# A helical minibinder against a J domain-containing protein

The target is a J domain-containing protein from Spirochaetota, possibly one domain of it. The starting design is a 76-residue minibinder with two helices. All structures and effects on binding described here are computed estimates, not experimental measurements.

Target: MIDSDDRRRRYLLLFGLAGTFGPDELQAAYRTLAKLNHPDVATDTGAGMRMVIINEGYRFLREILEGAQAPVPAETPEDPYYDRYRRAFKIMSAAFDDYFGEGGRKGLVGELETLRGRLREAKAQFAVLVDDMEYNPYVDDAIDRIASINKWLQ

Starting design: MSRKEKLIKEMLEYIAEVLERQIKYFEKLVKKILKNDKELSEEEKIEYIKMKLAQFLKNLLHKIKRIIKYYLEEMQ

Computed backbone of the complex, before any changes:
Amino acid sequence: MIDSDDRRRRYLLLFGLAGTFGPDELQAAYRTLAKLNHPDVATDTGAGMRMVIINEGYRFLREILEGAQAPVPAETPEDPYYDRYRRAFKIMSAAFDDYFGEGGRKGLVGELETLRGRLREAKAQFAVLVDDMEYNPYVDDAIDRIASINKWLQ
Amino acid sequence: MSRKEKLIKEMLEYIAEVLERQIKYFEKLVKKILKNDKELSEEEKIEYIKMKLAQFLKNLLHKIKRIIKYYLEEMQ
Repeated sequence: MIDSDDRRRRYLLLFGLAGTFGPDELQAAYRTLAKLNHPDVATDTGAGMRMVIINEGYRFLREILEGAQAPVPAETPEDPYYDRYRRAFKIMSAAFDDYFGEGGRKGLVGELETLRGRLREAKAQFAVLVDDMEYNPYVDDAIDRIASINKWLQ
Repeated sequence: MSRKEKLIKEMLEYIAEVLERQIKYFEKLVKKILKNDKELSEEEKIEYIKMKLAQFLKNLLHKIKRIIKYYLEEMQ
């Protein structure tokens, strides 16, 4: 069982926060992580993935501070390119988790054509970022993700 | 086929996919500009297409360079 206490612990560790934390501490931690991992300054192929994890962690921890009764708008930097990248990454990640992940039957979970179908979906979403005529900071990471996906589509 | 030959083939196929989609997107953009009689004169259409072409070529080169970089690193 993956529960909210396990997710909370992992995000607190990622953000370097104590079990009790305030909104200023959370925002400061987020700014630090975002500066180090934003694709505009990224030196490696994992930067886009790390930004997705950081933004999801920020939203999760902010919801803890704000309580469950107030609907929290999706945390977005008002950046449709990030939203597209996040959607594509989640499709890809879920496809691989289902294929290789714990809790599935390994021989049966290994159905390659099902994985390929879901990876084609993720590729199509990454391709929107690559094909866009306007600059966006996710284009290089999207190119790398597509190249990685293509290995599976041979 | 050797590992390097397979990677080169994959790289060229990916570059071809990007080229095909980018050319189609640019063609659609040009057609849209040419049909915009309400806002653009013929001279303005040509000038806008020139500006978009320069941007398109710069962005396309960047994308192709990124693909090549990925596959050169994979060959290490």

On the binder's first helix, Tyr14 lies against the target's Ile143, Ile146 and Ala147, while Glu17 pairs with target Lys123. Along the second, binder Lys63 rests on target Val130, Val139 and Ile143, Arg66 pairs with target Asp140 and Asp144, and Tyr70 and Glu74 reach target Lys151. Every mutation below is in the binder.

## Tyrosine 25 to glutamine, phenylalanine 56 to leucine

These mutations are predicted to enhance affinity. Gln25 settles against target Asp131, which the tyrosine only grazed, and a flexible amide plausibly suits that acidic spot. Leu56 gives up the phenylalanine's packing on target Met133. Neither can be credited alone, and both are carried forward.

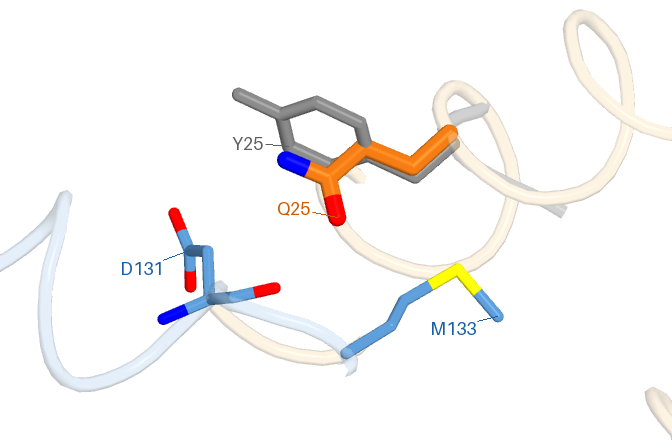
Tyrosine 25 to glutamine near target Asp131 and Met133, with the old side chain gray, the new orange and target residues blue. Each close-up shows one of several predicted models, with close polar atoms joined by dashes; a bond that most other predictions lack is treated as absent in the text.

## Arginine 66 to phenylalanine, glutamate 74 to leucine

This design brings a large loss of predicted affinity and has no reliable pose. Arg66 formed salt bridges with target Asp140 and Asp144, and Glu74 with target Arg50 and Lys151. Hydrophobic replacements can supply neither pairing, which probably explains the loss.

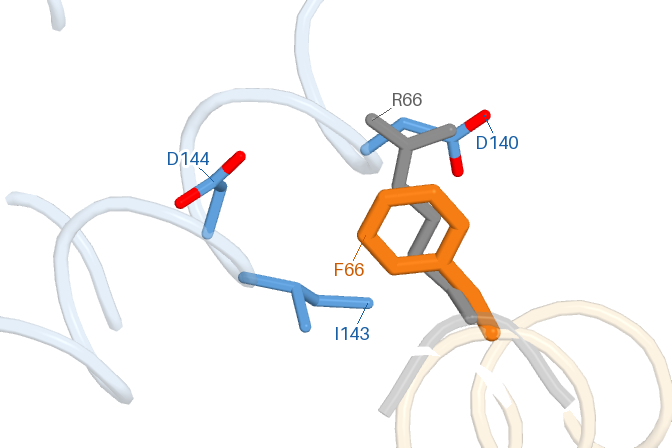
Arginine 66 to phenylalanine, with target Asp140, Ile143 and Asp144.

## Tyrosine 71 to methionine, glutamate 73 to isoleucine

The pair reduces computed affinity. Tyr71 covered target Ala147, whereas methionine merely brushes target Lys151, and binder Tyr70 stops packing on that lysine. Ile73 adds only glancing contacts. A broad ring may cover the small alanine better than a flexible chain does.

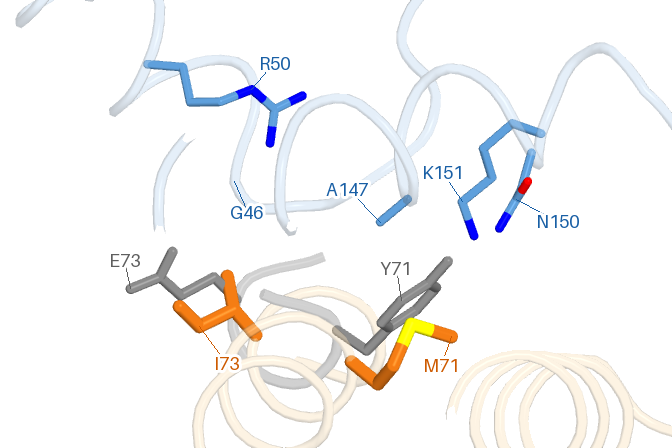
Tyrosine 71 to methionine and glutamate 73 to isoleucine, with target Gly46, Arg50, Ala147 and Lys151.

## Isoleucine 67 to tyrosine, tyrosine 70 to glutamine

The expectation here is much weaker binding, and the binder cannot be placed with confidence. Tyr70 lay against target Arg50, Asp144, Ala147 and Lys151 and hydrogen-bonded to Ser148. Glutamine probably cannot cover so much surface, though a bulky Tyr67 might also crowd target Ile143.

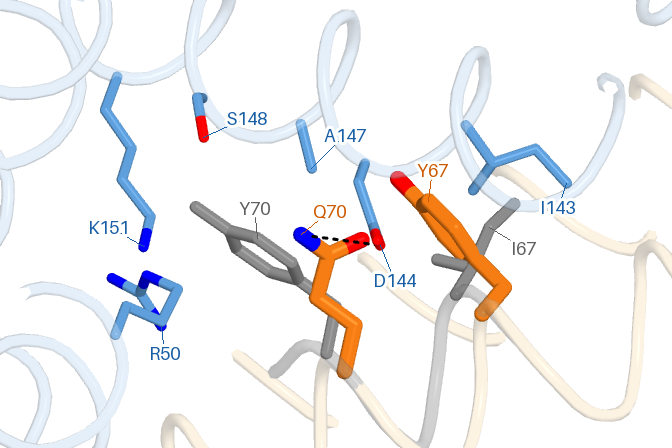
Isoleucine 67 to tyrosine and tyrosine 70 to glutamine, with target Arg50, Ile143, Asp144, Ala147, Ser148 and Lys151.

## Glutamate 17 to proline, arginine 66 to methionine, glutamate 73 to methionine

In the prediction, this is a step back from the best design so far. Met66 still packs on target Asp140 and Ile143 but lacks the arginine's salt bridges. Pro17 loses the bridge to target Lys123 and may strain its helix, while Met73 finds no lasting partner. New hydrogen bonds to the target backbone evidently do not compensate.

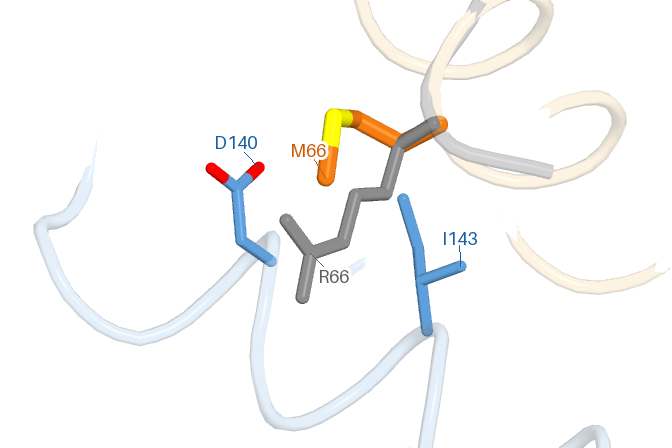
Arginine 66 to methionine, with target Asp140 and Ile143.

## Glutamate 17 to glutamine, arginine 66 to methionine

Modelled binding suffers greatly. Gln17 hardly reaches target Lys123, and Met66 again packs without pairing, suggesting that similar shape cannot replace charge. Binder Glu74 also comes close to the like-charged target Asp44. The contacts do not clearly explain why this fares worse than the proline design.

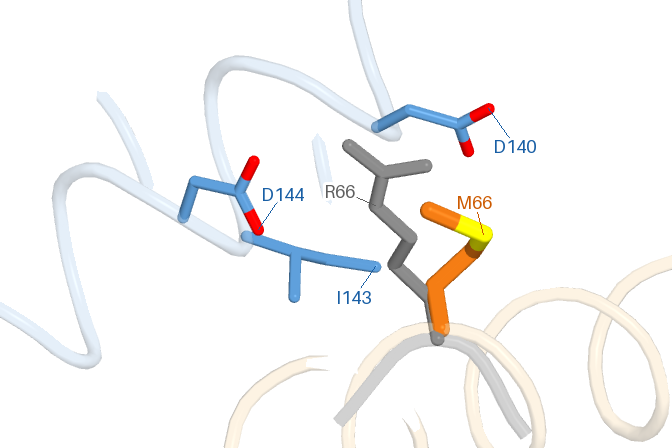
Arginine 66 to methionine, with target Asp140, Ile143 and Asp144.

## Arginine 3 to tyrosine, isoleucine 67 to proline

This combination is predicted to reduce affinity sharply, leaving no dependable pose. The original residues only skimmed the target, Arg3 at Thr45 and Ile67 at Ile143. Proline cannot donate a backbone hydrogen bond, so it may distort the helix between binder Arg66 and Tyr70.

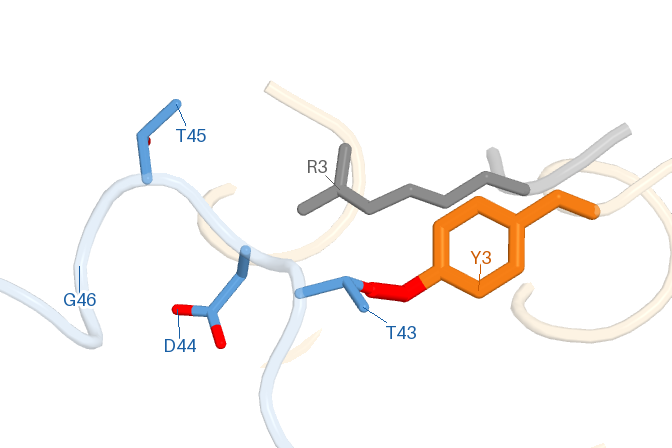
Arginine 3 to tyrosine, with target Thr43, Asp44, Thr45 and Gly46.

## Arginine 3 to leucine, arginine 66 to asparagine, glutamate 74 to glutamine

The variant shows a steep fall in predicted affinity, and its placement is uncertain. Asn66 and Gln74 are polar but neutral, so neither can restore the salt bridges to the target's aspartates or to its Arg50 and Lys151. Polarity alone seems insufficient, although Leu3 may contribute.

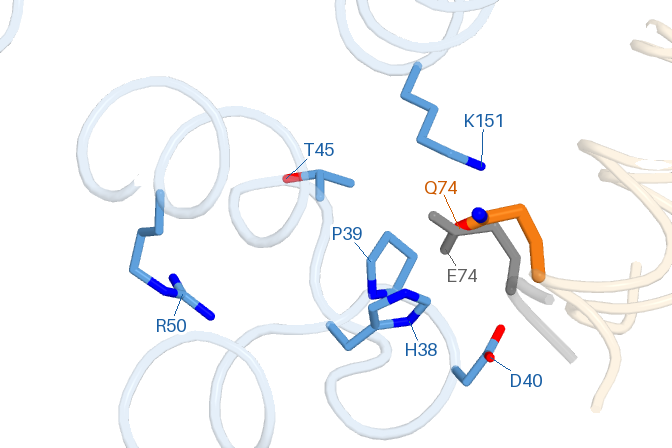
Glutamate 74 to glutamine, with target Thr45, Arg50 and Lys151.

## Arginine 3 to leucine, glutamate 17 to aspartate, lysine 63 to leucine

These substitutions greatly lower computed affinity. Asp17 keeps its charge but appears too short to reach target Lys123. Leu63 packs on target Val130 and Ile143, yet loses Val139 and the hydrogen bond to Val130's backbone. Leu3 makes no stable contact. The binder shifts, and its Tyr70 and Glu74 lose their hold on target Arg50.

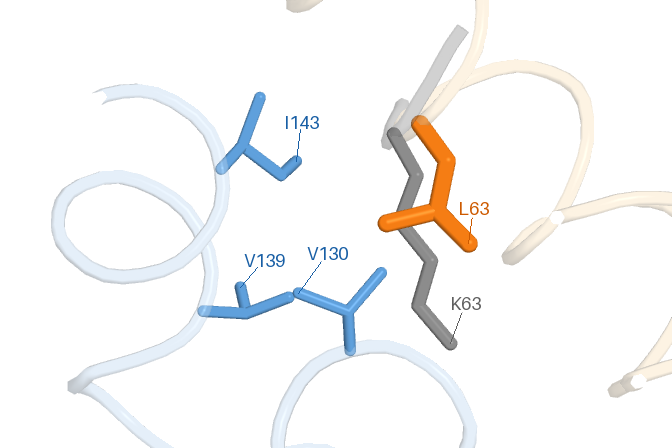
Lysine 63 to leucine, with target Val130, Val139 and Ile143.

## Tyrosine 14 to phenylalanine, lysine 50 to glutamate

The pair is expected to strengthen binding. Phe14 keeps the packing on target Ile143, Ile146 and Ala147 without the tyrosine's hydrogen bond, suggesting that this nonpolar patch needs no hydroxyl. Binder position 50 stays clear of the target. Elsewhere, Ile67 now packs on target Ile143 and Glu73 pairs with target Arg50. Both mutations are kept.

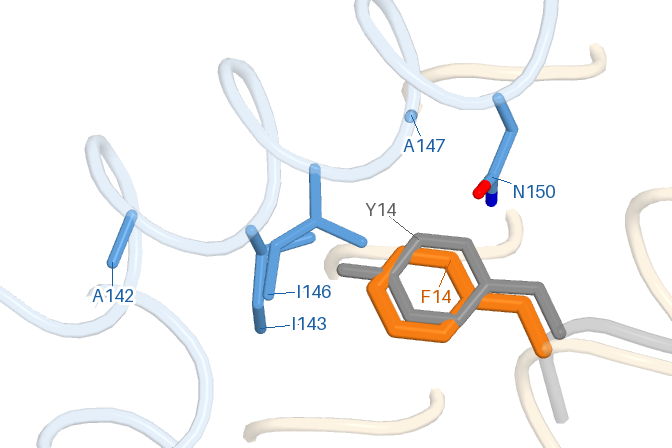
Tyrosine 14 to phenylalanine, with target Ile143, Ile146 and Ala147.

## Phenylalanine 14 to tryptophan, arginine 21 to histidine

The prediction puts this far behind the best design so far. Trp14 covers the same target patch, while His21 trades a salt bridge with target Asp131 for a hydrogen bond. The binder moves and Glu17 parts from target Lys123. The larger ring, the lost charge or both could be responsible.

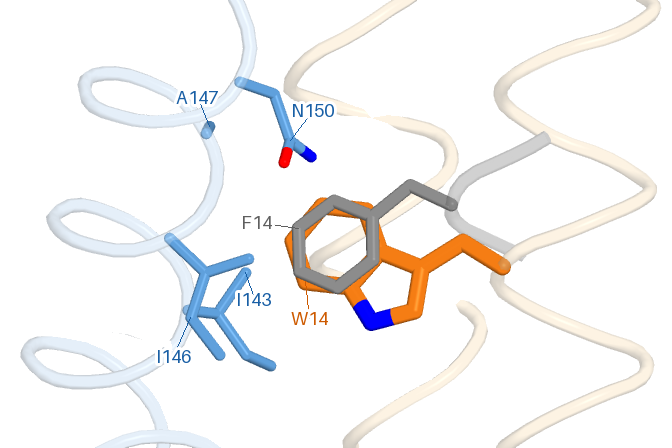
Phenylalanine 14 to tryptophan, with target Ile143, Ile146, Ala147 and Asn150.

## Histidine 62 to tyrosine, lysine 63 to glutamine, glutamate 74 to glutamine

With these three, modelled binding suffers. Tyr62 retains the hydrogen bond to target Asp140 and adds packing. Gln63 still bonds to the backbone of target Val130 but loses Val139. Gln74 forfeits the salt bridges to target Arg50 and Lys151, a likely cost that this design does not isolate.

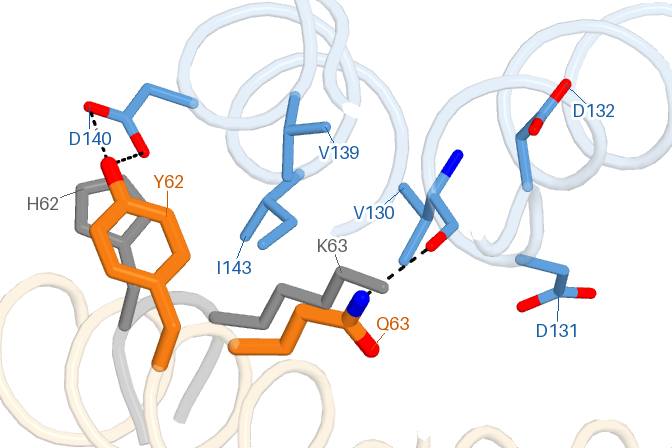
Histidine 62 to tyrosine and lysine 63 to glutamine, with target Val130, Val139, Asp140 and Ile143.

## Phenylalanine 14 to leucine, glutamine 25 to lysine

Together these are about neutral for predicted affinity. Leu14 keeps target Ala147 but loses both isoleucines, and Lys25 packs on target Asp131 without forming a salt bridge. Both changes may be tolerated, or they may offset each other. Neither is kept.

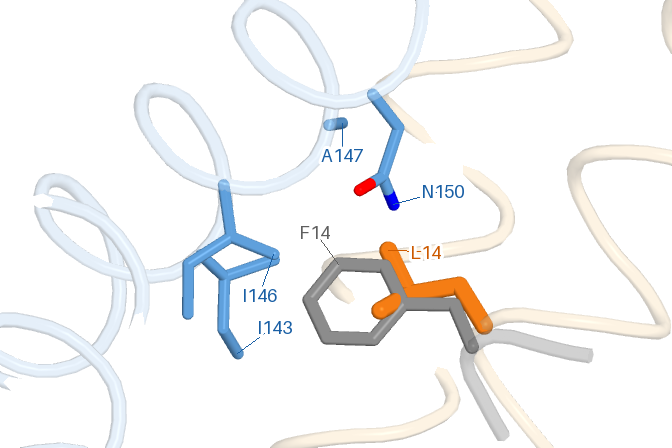
Phenylalanine 14 to leucine, with target Ile143, Ile146 and Ala147.

## Glutamate 10 to glutamine, tyrosine 48 to glutamate, methionine 51 to lysine

This variant gains predicted affinity, for reasons the contacts do not reveal. Gln10 grazes target Asn150 and Gln154 instead of Lys151, and positions 48 and 51 have no persistent target contact before or after. Charged residues may suit those sites if they face solvent. All three are carried forward.

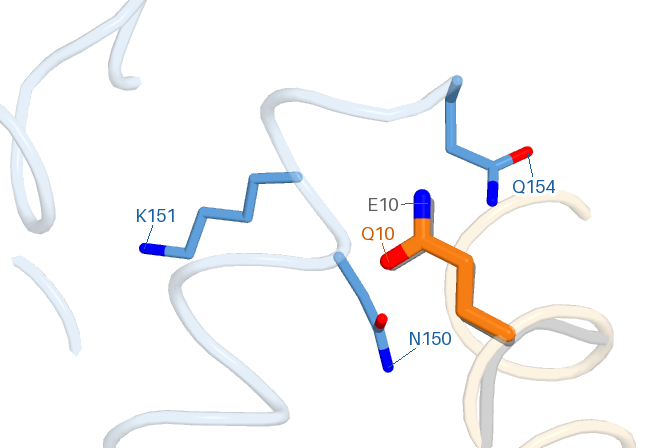
Glutamate 10 to glutamine, with target Asn150, Lys151 and Gln154.

## Arginine 3 to phenylalanine, glutamine 10 to serine

These substitutions reduce computed affinity. Phe3 gains packing on target Thr43, while the short Ser10 loses the light contacts with target Asn150 and Gln154. Such small changes explain little, though serine is generally less favorable in a helix than glutamine.

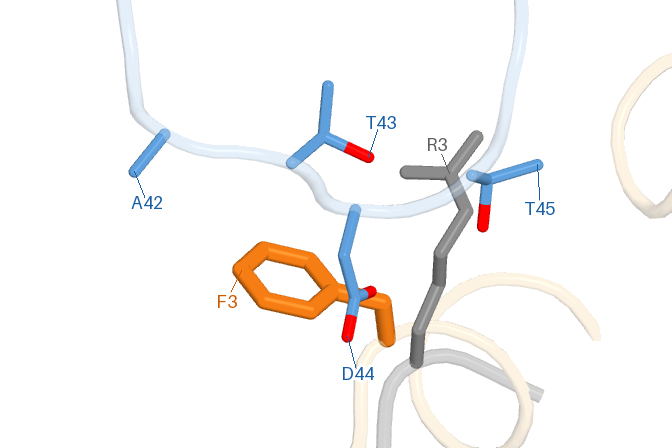
Arginine 3 to phenylalanine, with target Ala42, Thr43, Asp44 and Thr45.

## Arginine 3 to lysine, lysine 6 to arginine

Binding is expected to stay much the same. Both mutations preserve positive charge at positions that had no regular partner. Lys3 just brushes target Asp44 and Arg6 target Gln154, apparently too lightly to matter. Neither is adopted.

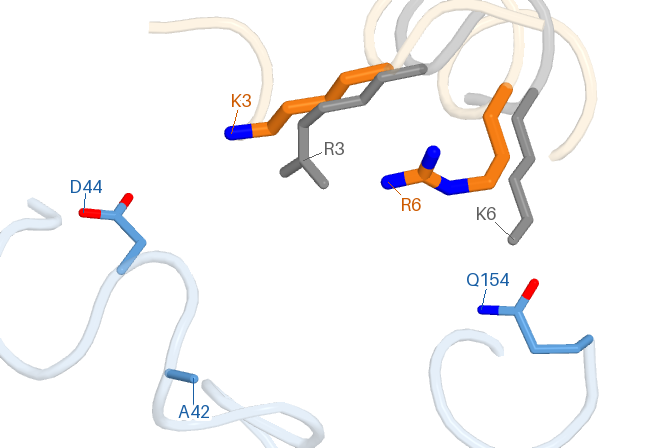
Arginine 3 to lysine and lysine 6 to arginine, with target Ala42, Asp44 and Gln154.

## Asparagine 59 to histidine, glutamine 76 to serine

The prediction is about level with the best design so far, which stands. His59 makes the same hydrogen bond to the backbone of target Met133 as asparagine, so either donor seems to serve. The terminal Ser76 only skims target Thr45.

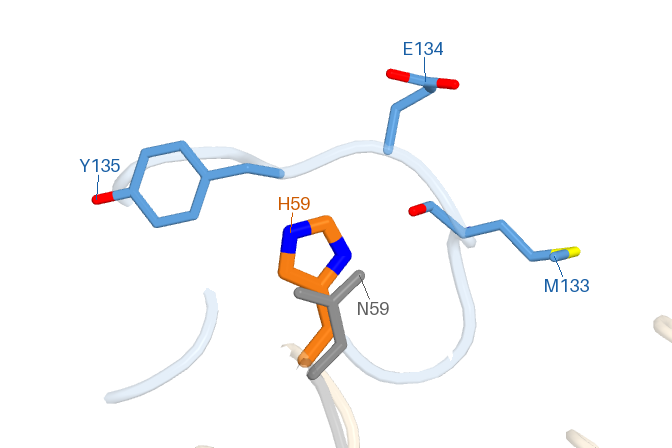
Asparagine 59 to histidine, with target Met133, Glu134 and Tyr135.

## The final design

The best design overall carries Gln10, Phe14, Gln25, Glu48, Glu50, Lys51 and Leu56. It is predicted to bind far better than the start, with a confidently modelled interface in which Leu56 does pack on target Met133.

Final design: MSRKEKLIKQMLEFIAEVLERQIKQFEKLVKKILKNDKELSEEEKIEEIEKKLAQLLKNLLHKIKRIIKYYLEEMQ

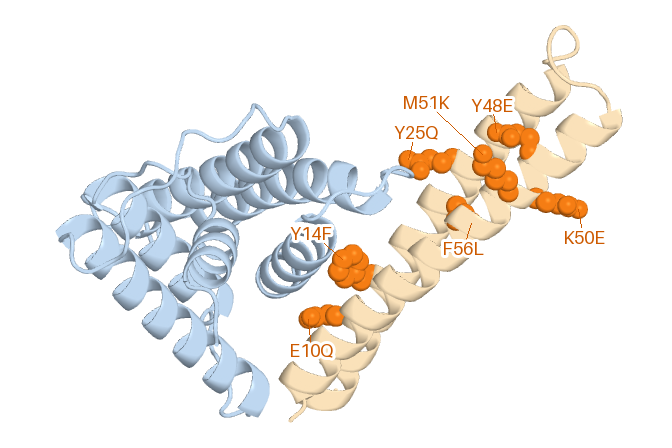
The final complex, with the target pale blue, the binder pale orange and side chains that differ from the start as orange spheres.

## What this target wants

The predictions favor nonpolar packing bordered by matched charges, though every mutation was judged alongside others. Binder Phe14 and Ile67 cover the patch around target Ile143, and the rings of Tyr70 and Tyr71 cover target Ala147. Leucine at 14 appears tolerable alongside Lys25.

Around them, the predictions favor Arg66 against target Asp140 and Asp144, Arg21 against Asp131, a full-length glutamate at 17 against Lys123, and Glu73 and Glu74 against Arg50, with Glu74 also reaching Lys151. Binder Lys63 offers both a long packing chain and a donor to the target backbone, while Gln22, Asn59 and His62 add hydrogen bonds.

The predictions disfavor designs that neutralize these charges, shorten Glu17, replace either tyrosine ring, put proline within a helix, or combine tryptophan at 14 with histidine at 21.